# Shaping a minibinder against a Lachnospiraceae repressor

The target is a transcriptional repressor from Lachnospiraceae, or possibly one domain of it. Its site spans several helices, a strand and nearby loops, and is rich in lysine.

Target sequence: MQRMSDDKQNRNTRQKSMILEYLKDRQDTHVRAEDIIHDLNAGEERVGKTTVYRVLKSLETEGKIRKYTLSEKSPACYQFSGGHPECRHHYHLMCSECGRLIHFESEHMRQLADEMMAKEDFAVDESKTVFYGCCGECRRKIQNGEEDEDR

Starting 92-residue minibinder: QSRYERALRRFERALRRAARAFQRLLENDDDDDDELEEEFMRLFDDLARAYRNYEREEHRHHHHHHHHHLSSSEVDALLYDRLSPEVDALQQ

All structures and outcomes here are computed, so any statement about binding is a prediction and not a measurement. Each variant makes substitutions in the template, the best binder so far, and is compared with it.

## Variant 1

Q: What comes of L26W+D29N, in the binder's first helix and the following loop?

A: The variant ranks lower, so the starting design remains the template. Trp26 lies against target Arg54 and Lys57 just as leucine does, gaining no partner for its bulk. Asn29 gives up the aspartate's charge and its faint contact with target Asn12 and Arg54.

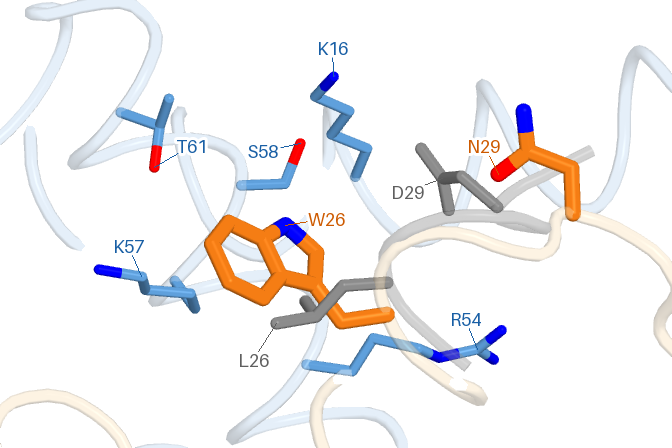
L26W+D29N beside target Arg54, Lys57 and Ser58, with old side chains gray, new ones orange and target residues blue. Here and below, any dashes link polar atoms that lie close in one sampled model; a bond that most other predictions lack is treated as absent in the text.

## Variant 2

Q: How does L78V+P85Q, in the third helix, fare?

A: It scores above the template and replaces it. Leu78 rests on target Lys73, while the shorter Val78 meets Ser74 too, perhaps letting the helix settle closer to that loop. Binder Glu74 gains contact with target Pro75, though binder Asp81 leaves target Ala76. Neither proline nor glutamine at 85 steadily touches the target.

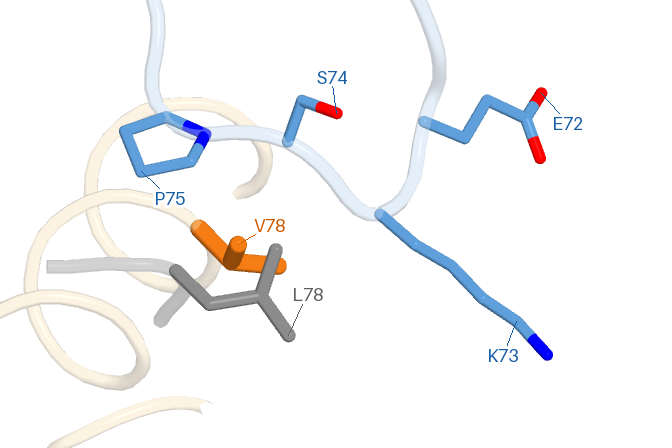
L78V with target Glu72, Lys73, Ser74 and Pro75.

## Variant 3

Q: What happens with D29E+S73D?

A: The ranking is about level, and the template stays. Glu29 trades the aspartate's salt bridge to target Arg54 for one to Lys16, adding a hydrogen bond to Ser58. In the third helix, Asp73 pairs with target Lys49, replacing the serine's hydrogen bond to target Glu34. These exchanges may simply cancel.

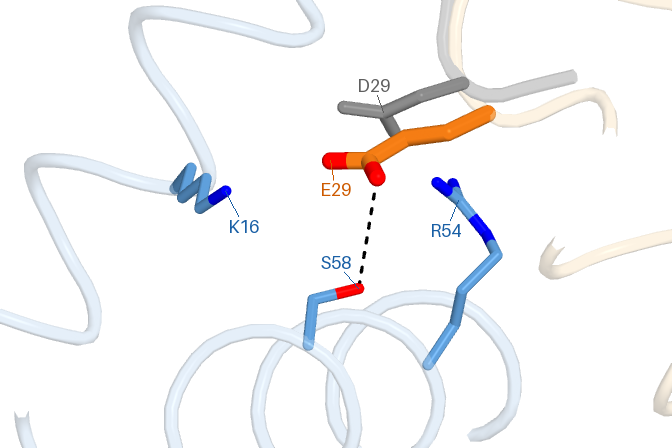
D29E with target Lys16, Arg54 and Ser58.

## Variant 4

Q: Where does D33E+V87W land?

A: It scores below the template. In the loop, Glu33 moves the aspartate's salt bridge from target Lys8 to Arg54. In the third helix, Trp87 reaches target Lys57, whereas valine has no steady partner. The contacts do not explain the drop.

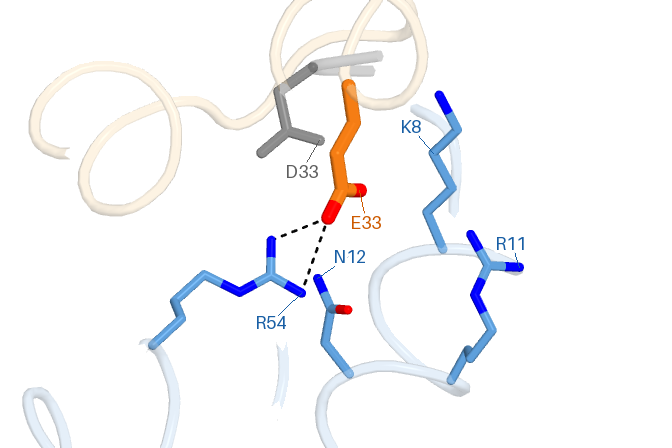
D33E with target Lys8, Arg11, Asn12 and Arg54.

## Variant 5

Q: What is the effect of D81S+Q85D, one turn apart in the third helix?

A: This pair ranks higher and is carried forward. Asp81 has a salt bridge to target Lys67 and a hydrogen bond to Thr69. The smaller Ser81 instead hydrogen-bonds to Lys67, backbone included, while Asp85 takes over the salt bridge from a previously idle position. Binder Arg82 also pairs with target Glu72. Moving the charge along the helix plausibly allows a closer fit to the strand.

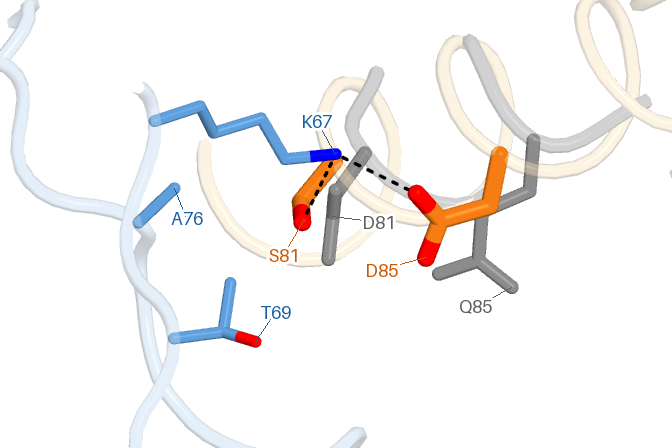
D81S+Q85D with target Lys67, Thr69 and Ala76.

## Variant 6

Q: How does L26Y+Y80R, in the first and third helices, compare?

A: It ranks far lower. Tyr26 loses the leucine's contact with target Arg54, shifting toward Ser58 and Thr61. Arg80 keeps the tyrosine's hydrogen bond to target Thr50 and its contact with Tyr53, but brings positive charge to an already basic surface, a possible cost. Links to target Glu34, Lys73 and Pro75 disappear elsewhere.

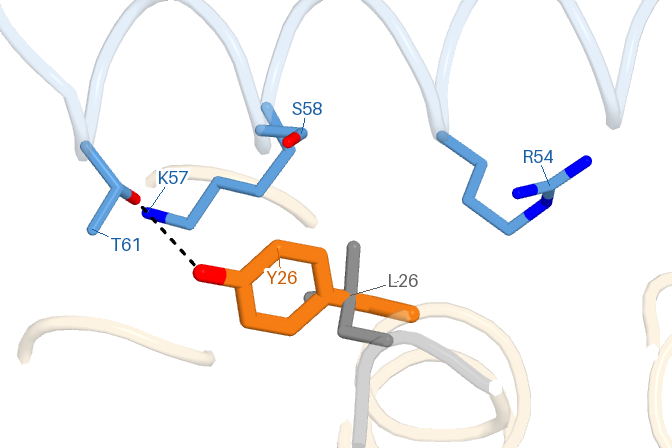
L26Y with target Arg54, Lys57, Ser58 and Thr61.

## Variant 7

Q: What does D30A+E58D do?

A: It scores about the same, leaving the template in place. Loop position 30 only grazes the target, at Asn12 before and Lys8 after. In the second helix, Asp58 preserves the glutamate's salt bridge to target Lys73, suggesting that either acid can serve.

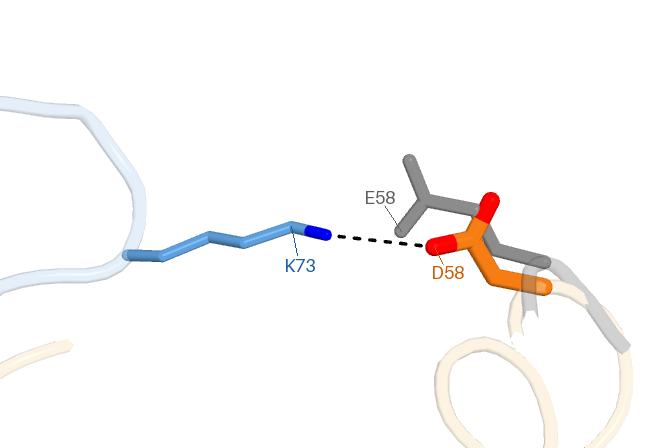
E58D with target Lys73.

## Variant 8

Q: What follows from D30W+Y51P+S73K+Y80Q?

A: The variant scores far below the template. It has no reliably predicted placement, so new contacts cannot be read. Proline may disrupt the second helix, where Tyr51 brushes target Lys73. The variant also removes binder Ser73, which bonds to target Glu34, and the Tyr80 ring, which rests on target Tyr53. No single cause can be isolated.

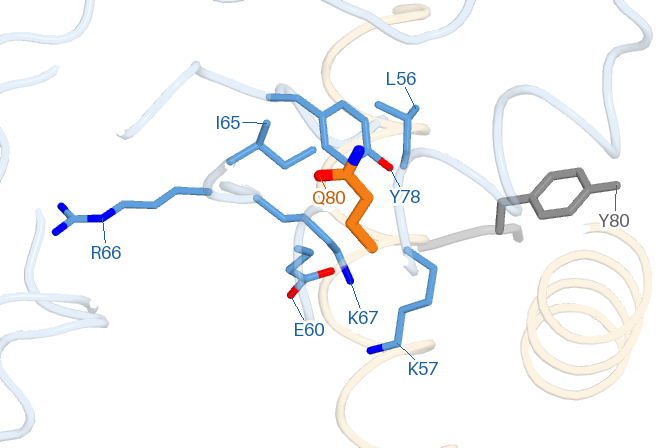
Y80Q, laid onto the template's pose, with target residues including Lys57, Glu60, Lys67 and Tyr78.

## Variant 9

Q: How does F22M+V78F turn out?

A: It ranks far lower than the template. In the first helix, Met22 retains the phenylalanine's contact with target Lys57 but loses Arg54. Phe78 touches only target Lys73, where valine also meets Ser74 and Pro75. The ring may push that loop away, since binder Glu55 and Arg82 lose their salt bridges to it.

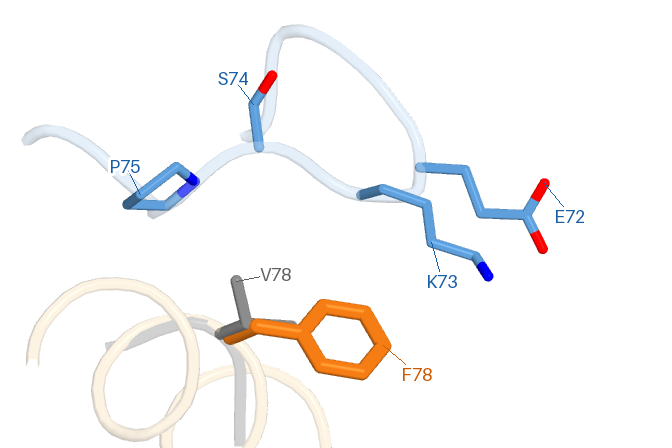
V78F with target Glu72, Lys73, Ser74 and Pro75.

## Variant 10

Q: What about E37I+E74S+V78A+S81A?

A: Together they score far below the template. Ala78 keeps the valine's partners, but Ala81 loses the serine's hydrogen bonding to target Lys67. Ser74 bonds to target Glu34 in place of the glutamate's contact with Pro75, and Ile37 drops a faint contact with target Thr50. The missing serine hydroxyl is one plausible cause among several.

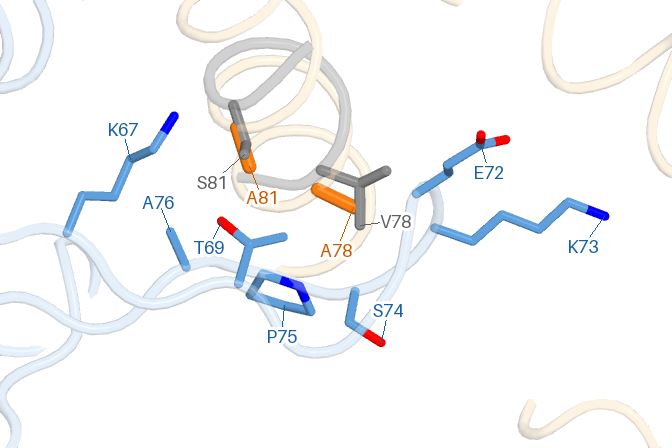
V78A+S81A with target residues including Lys67, Lys73, Ser74 and Pro75.

## Variant 11

Q: Where does D30A+A77T+Y80W+R82K stand?

A: Its rank is far lower. Trp80 covers target Thr50 and Tyr53 without the tyrosine's hydrogen bond, and Lys82 hardly reaches target Glu72, the arginine's salt-bridge partner. Thr77 stays on target Pro75 and adds a hydrogen bond to Glu34, while position 30 remains marginal. The losses at 80 and 82 may outweigh that addition.

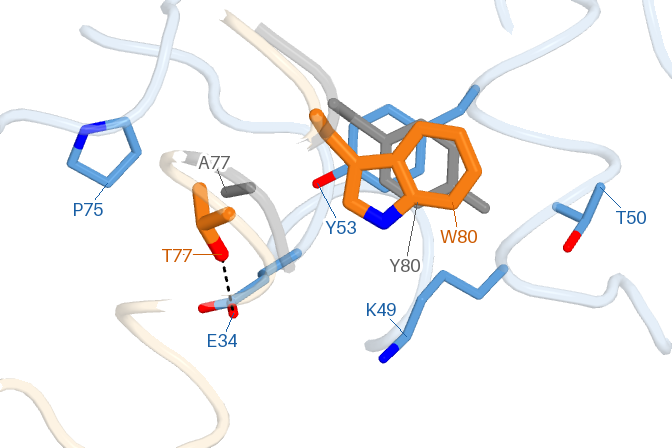
A77T+Y80W with target Glu34, Lys49, Thr50, Tyr53 and Pro75.

## Variant 12

Q: What results from Y51H+D85S?

A: The score is essentially unchanged, and the template is kept. His51 loses the tyrosine's light touch on target Lys73, and Ser85 gives up the salt bridge to target Lys67. Binder Glu55 also parts from target Lys73. Neither salt bridge therefore appears essential.

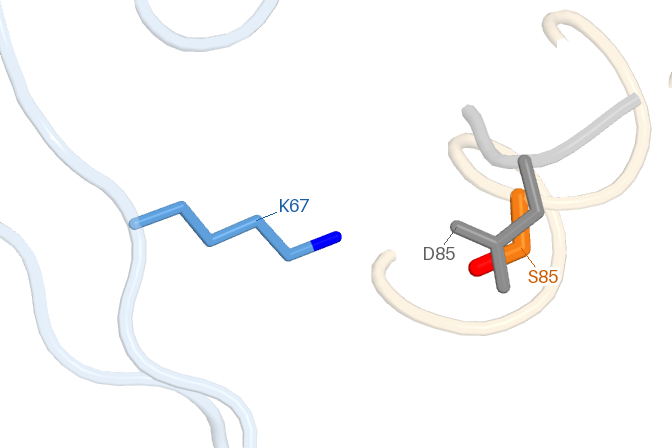
D85S with target Lys67.

## Variant 13

Q: How does D34T+Y80V perform?

A: It scores below the template. Val80 still touches target Tyr53, but its side chain cannot hydrogen-bond to Thr50. In the second helix, Thr34 sheds only a weak contact with target Lys8, which makes the lost tyrosine the likelier cause.

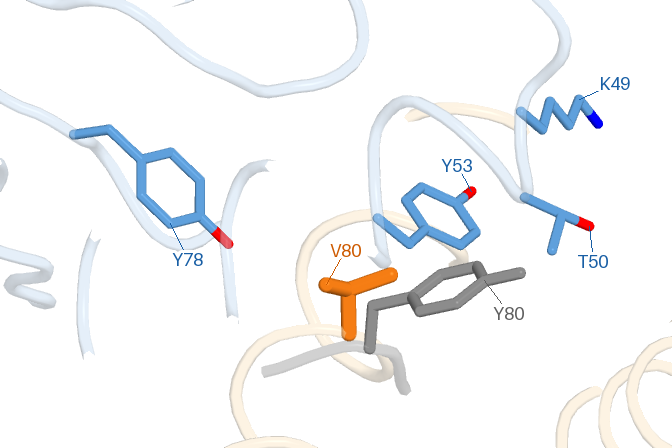
Y80V with target Lys49, Thr50, Tyr53 and Tyr78.

## Variant 14

Q: What comes of D29Y+D31P+H65R+S84G?

A: The variant ranks higher and becomes the template. Tyr29 replaces the aspartate's polar links to target Asn12 and Arg54 with packing against both, plus a hydrogen bond to Arg54. Pro31 lies against target Lys8 and Gln9, replacing a backbone hydrogen bond to Lys8. Binder Leu25 and Asp32 also gain contacts, with target Arg54 and Ser5 respectively.

Gly84 keeps only a backbone hydrogen bond to target Lys57, losing the serine's other links to Lys57 and Lys67. Position 65 has no steady target contact either way. A better-seated loop could explain the gain, though no substitution is tested alone.

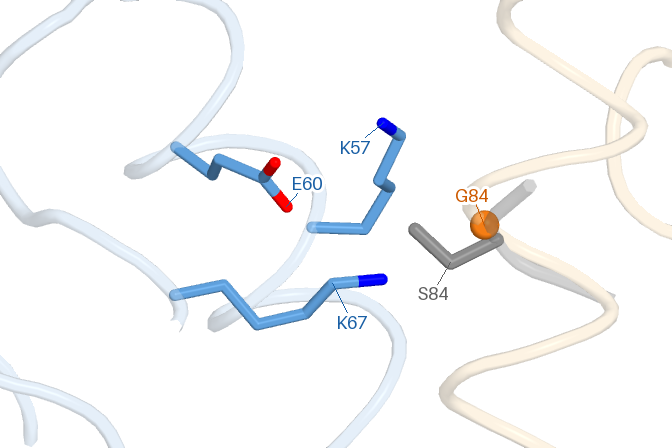
S84G with target Lys57, Glu60 and Lys67.

## Variant 15

Q: How does Y29D+A77G compare?

A: It ranks lower, so the template stands. Asp29 leaves target Asn12 and Arg54 and merely brushes Met4, while binder Leu25 and Asp32 lose their recently gained contacts. Gly77 exchanges the alanine's packing on target Pro75 for a backbone hydrogen bond to Tyr53, and may loosen the helix. Either change could contribute.

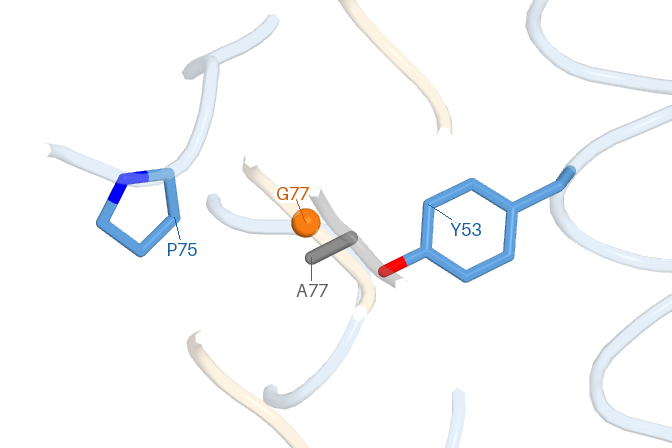
A77G with target Tyr53 and Pro75.

## What this target wants

The best design is variant 14, which combines L78V+P85Q, D81S+Q85D and D29Y+D31P+H65R+S84G. It ranks far higher than the start, with a confidently predicted interface.

Final sequence: QSRYERALRRFERALRRAARAFQRLLENYDPDDDELEEEFMRLFDDLARAYRNYEREEHRHHHHRHHHHLSSSEVDAVLYSRLGDEVDALQQ

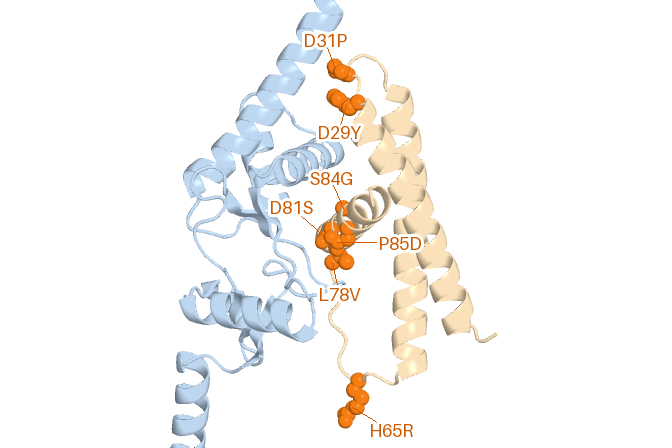
The final complex, with the target pale blue, the binder pale orange and side chains that differ from the start as orange spheres.

Because substitutions come in groups, preferences at single positions are inferences. The predictions favor binder Phe22 and Leu26 against the long side chains of target Arg54 and Lys57. In the loop, they favor Tyr29 on target Asn12 and Arg54, and Pro31 on target Lys8 and Gln9.

Along the binder's third helix, they favor compact Ala77 and Val78 against the target loop from Lys73 to Pro75. Binder Tyr80 offers a ring to target Tyr53 and a hydrogen bond to Thr50, binder Ser81 bonds to target Lys67, and binder Arg82 pairs with target Glu72. Acids at binder positions 55, 58, 76, 85 and 88 complement the target's lysines, although 58 tolerates either acid and 85 tolerates serine.

The changes to avoid, judging by the predictions, are aromatic bulk at binder positions 26 and 78, replacement of Tyr80, and loss of the polar contacts at 81 and 82.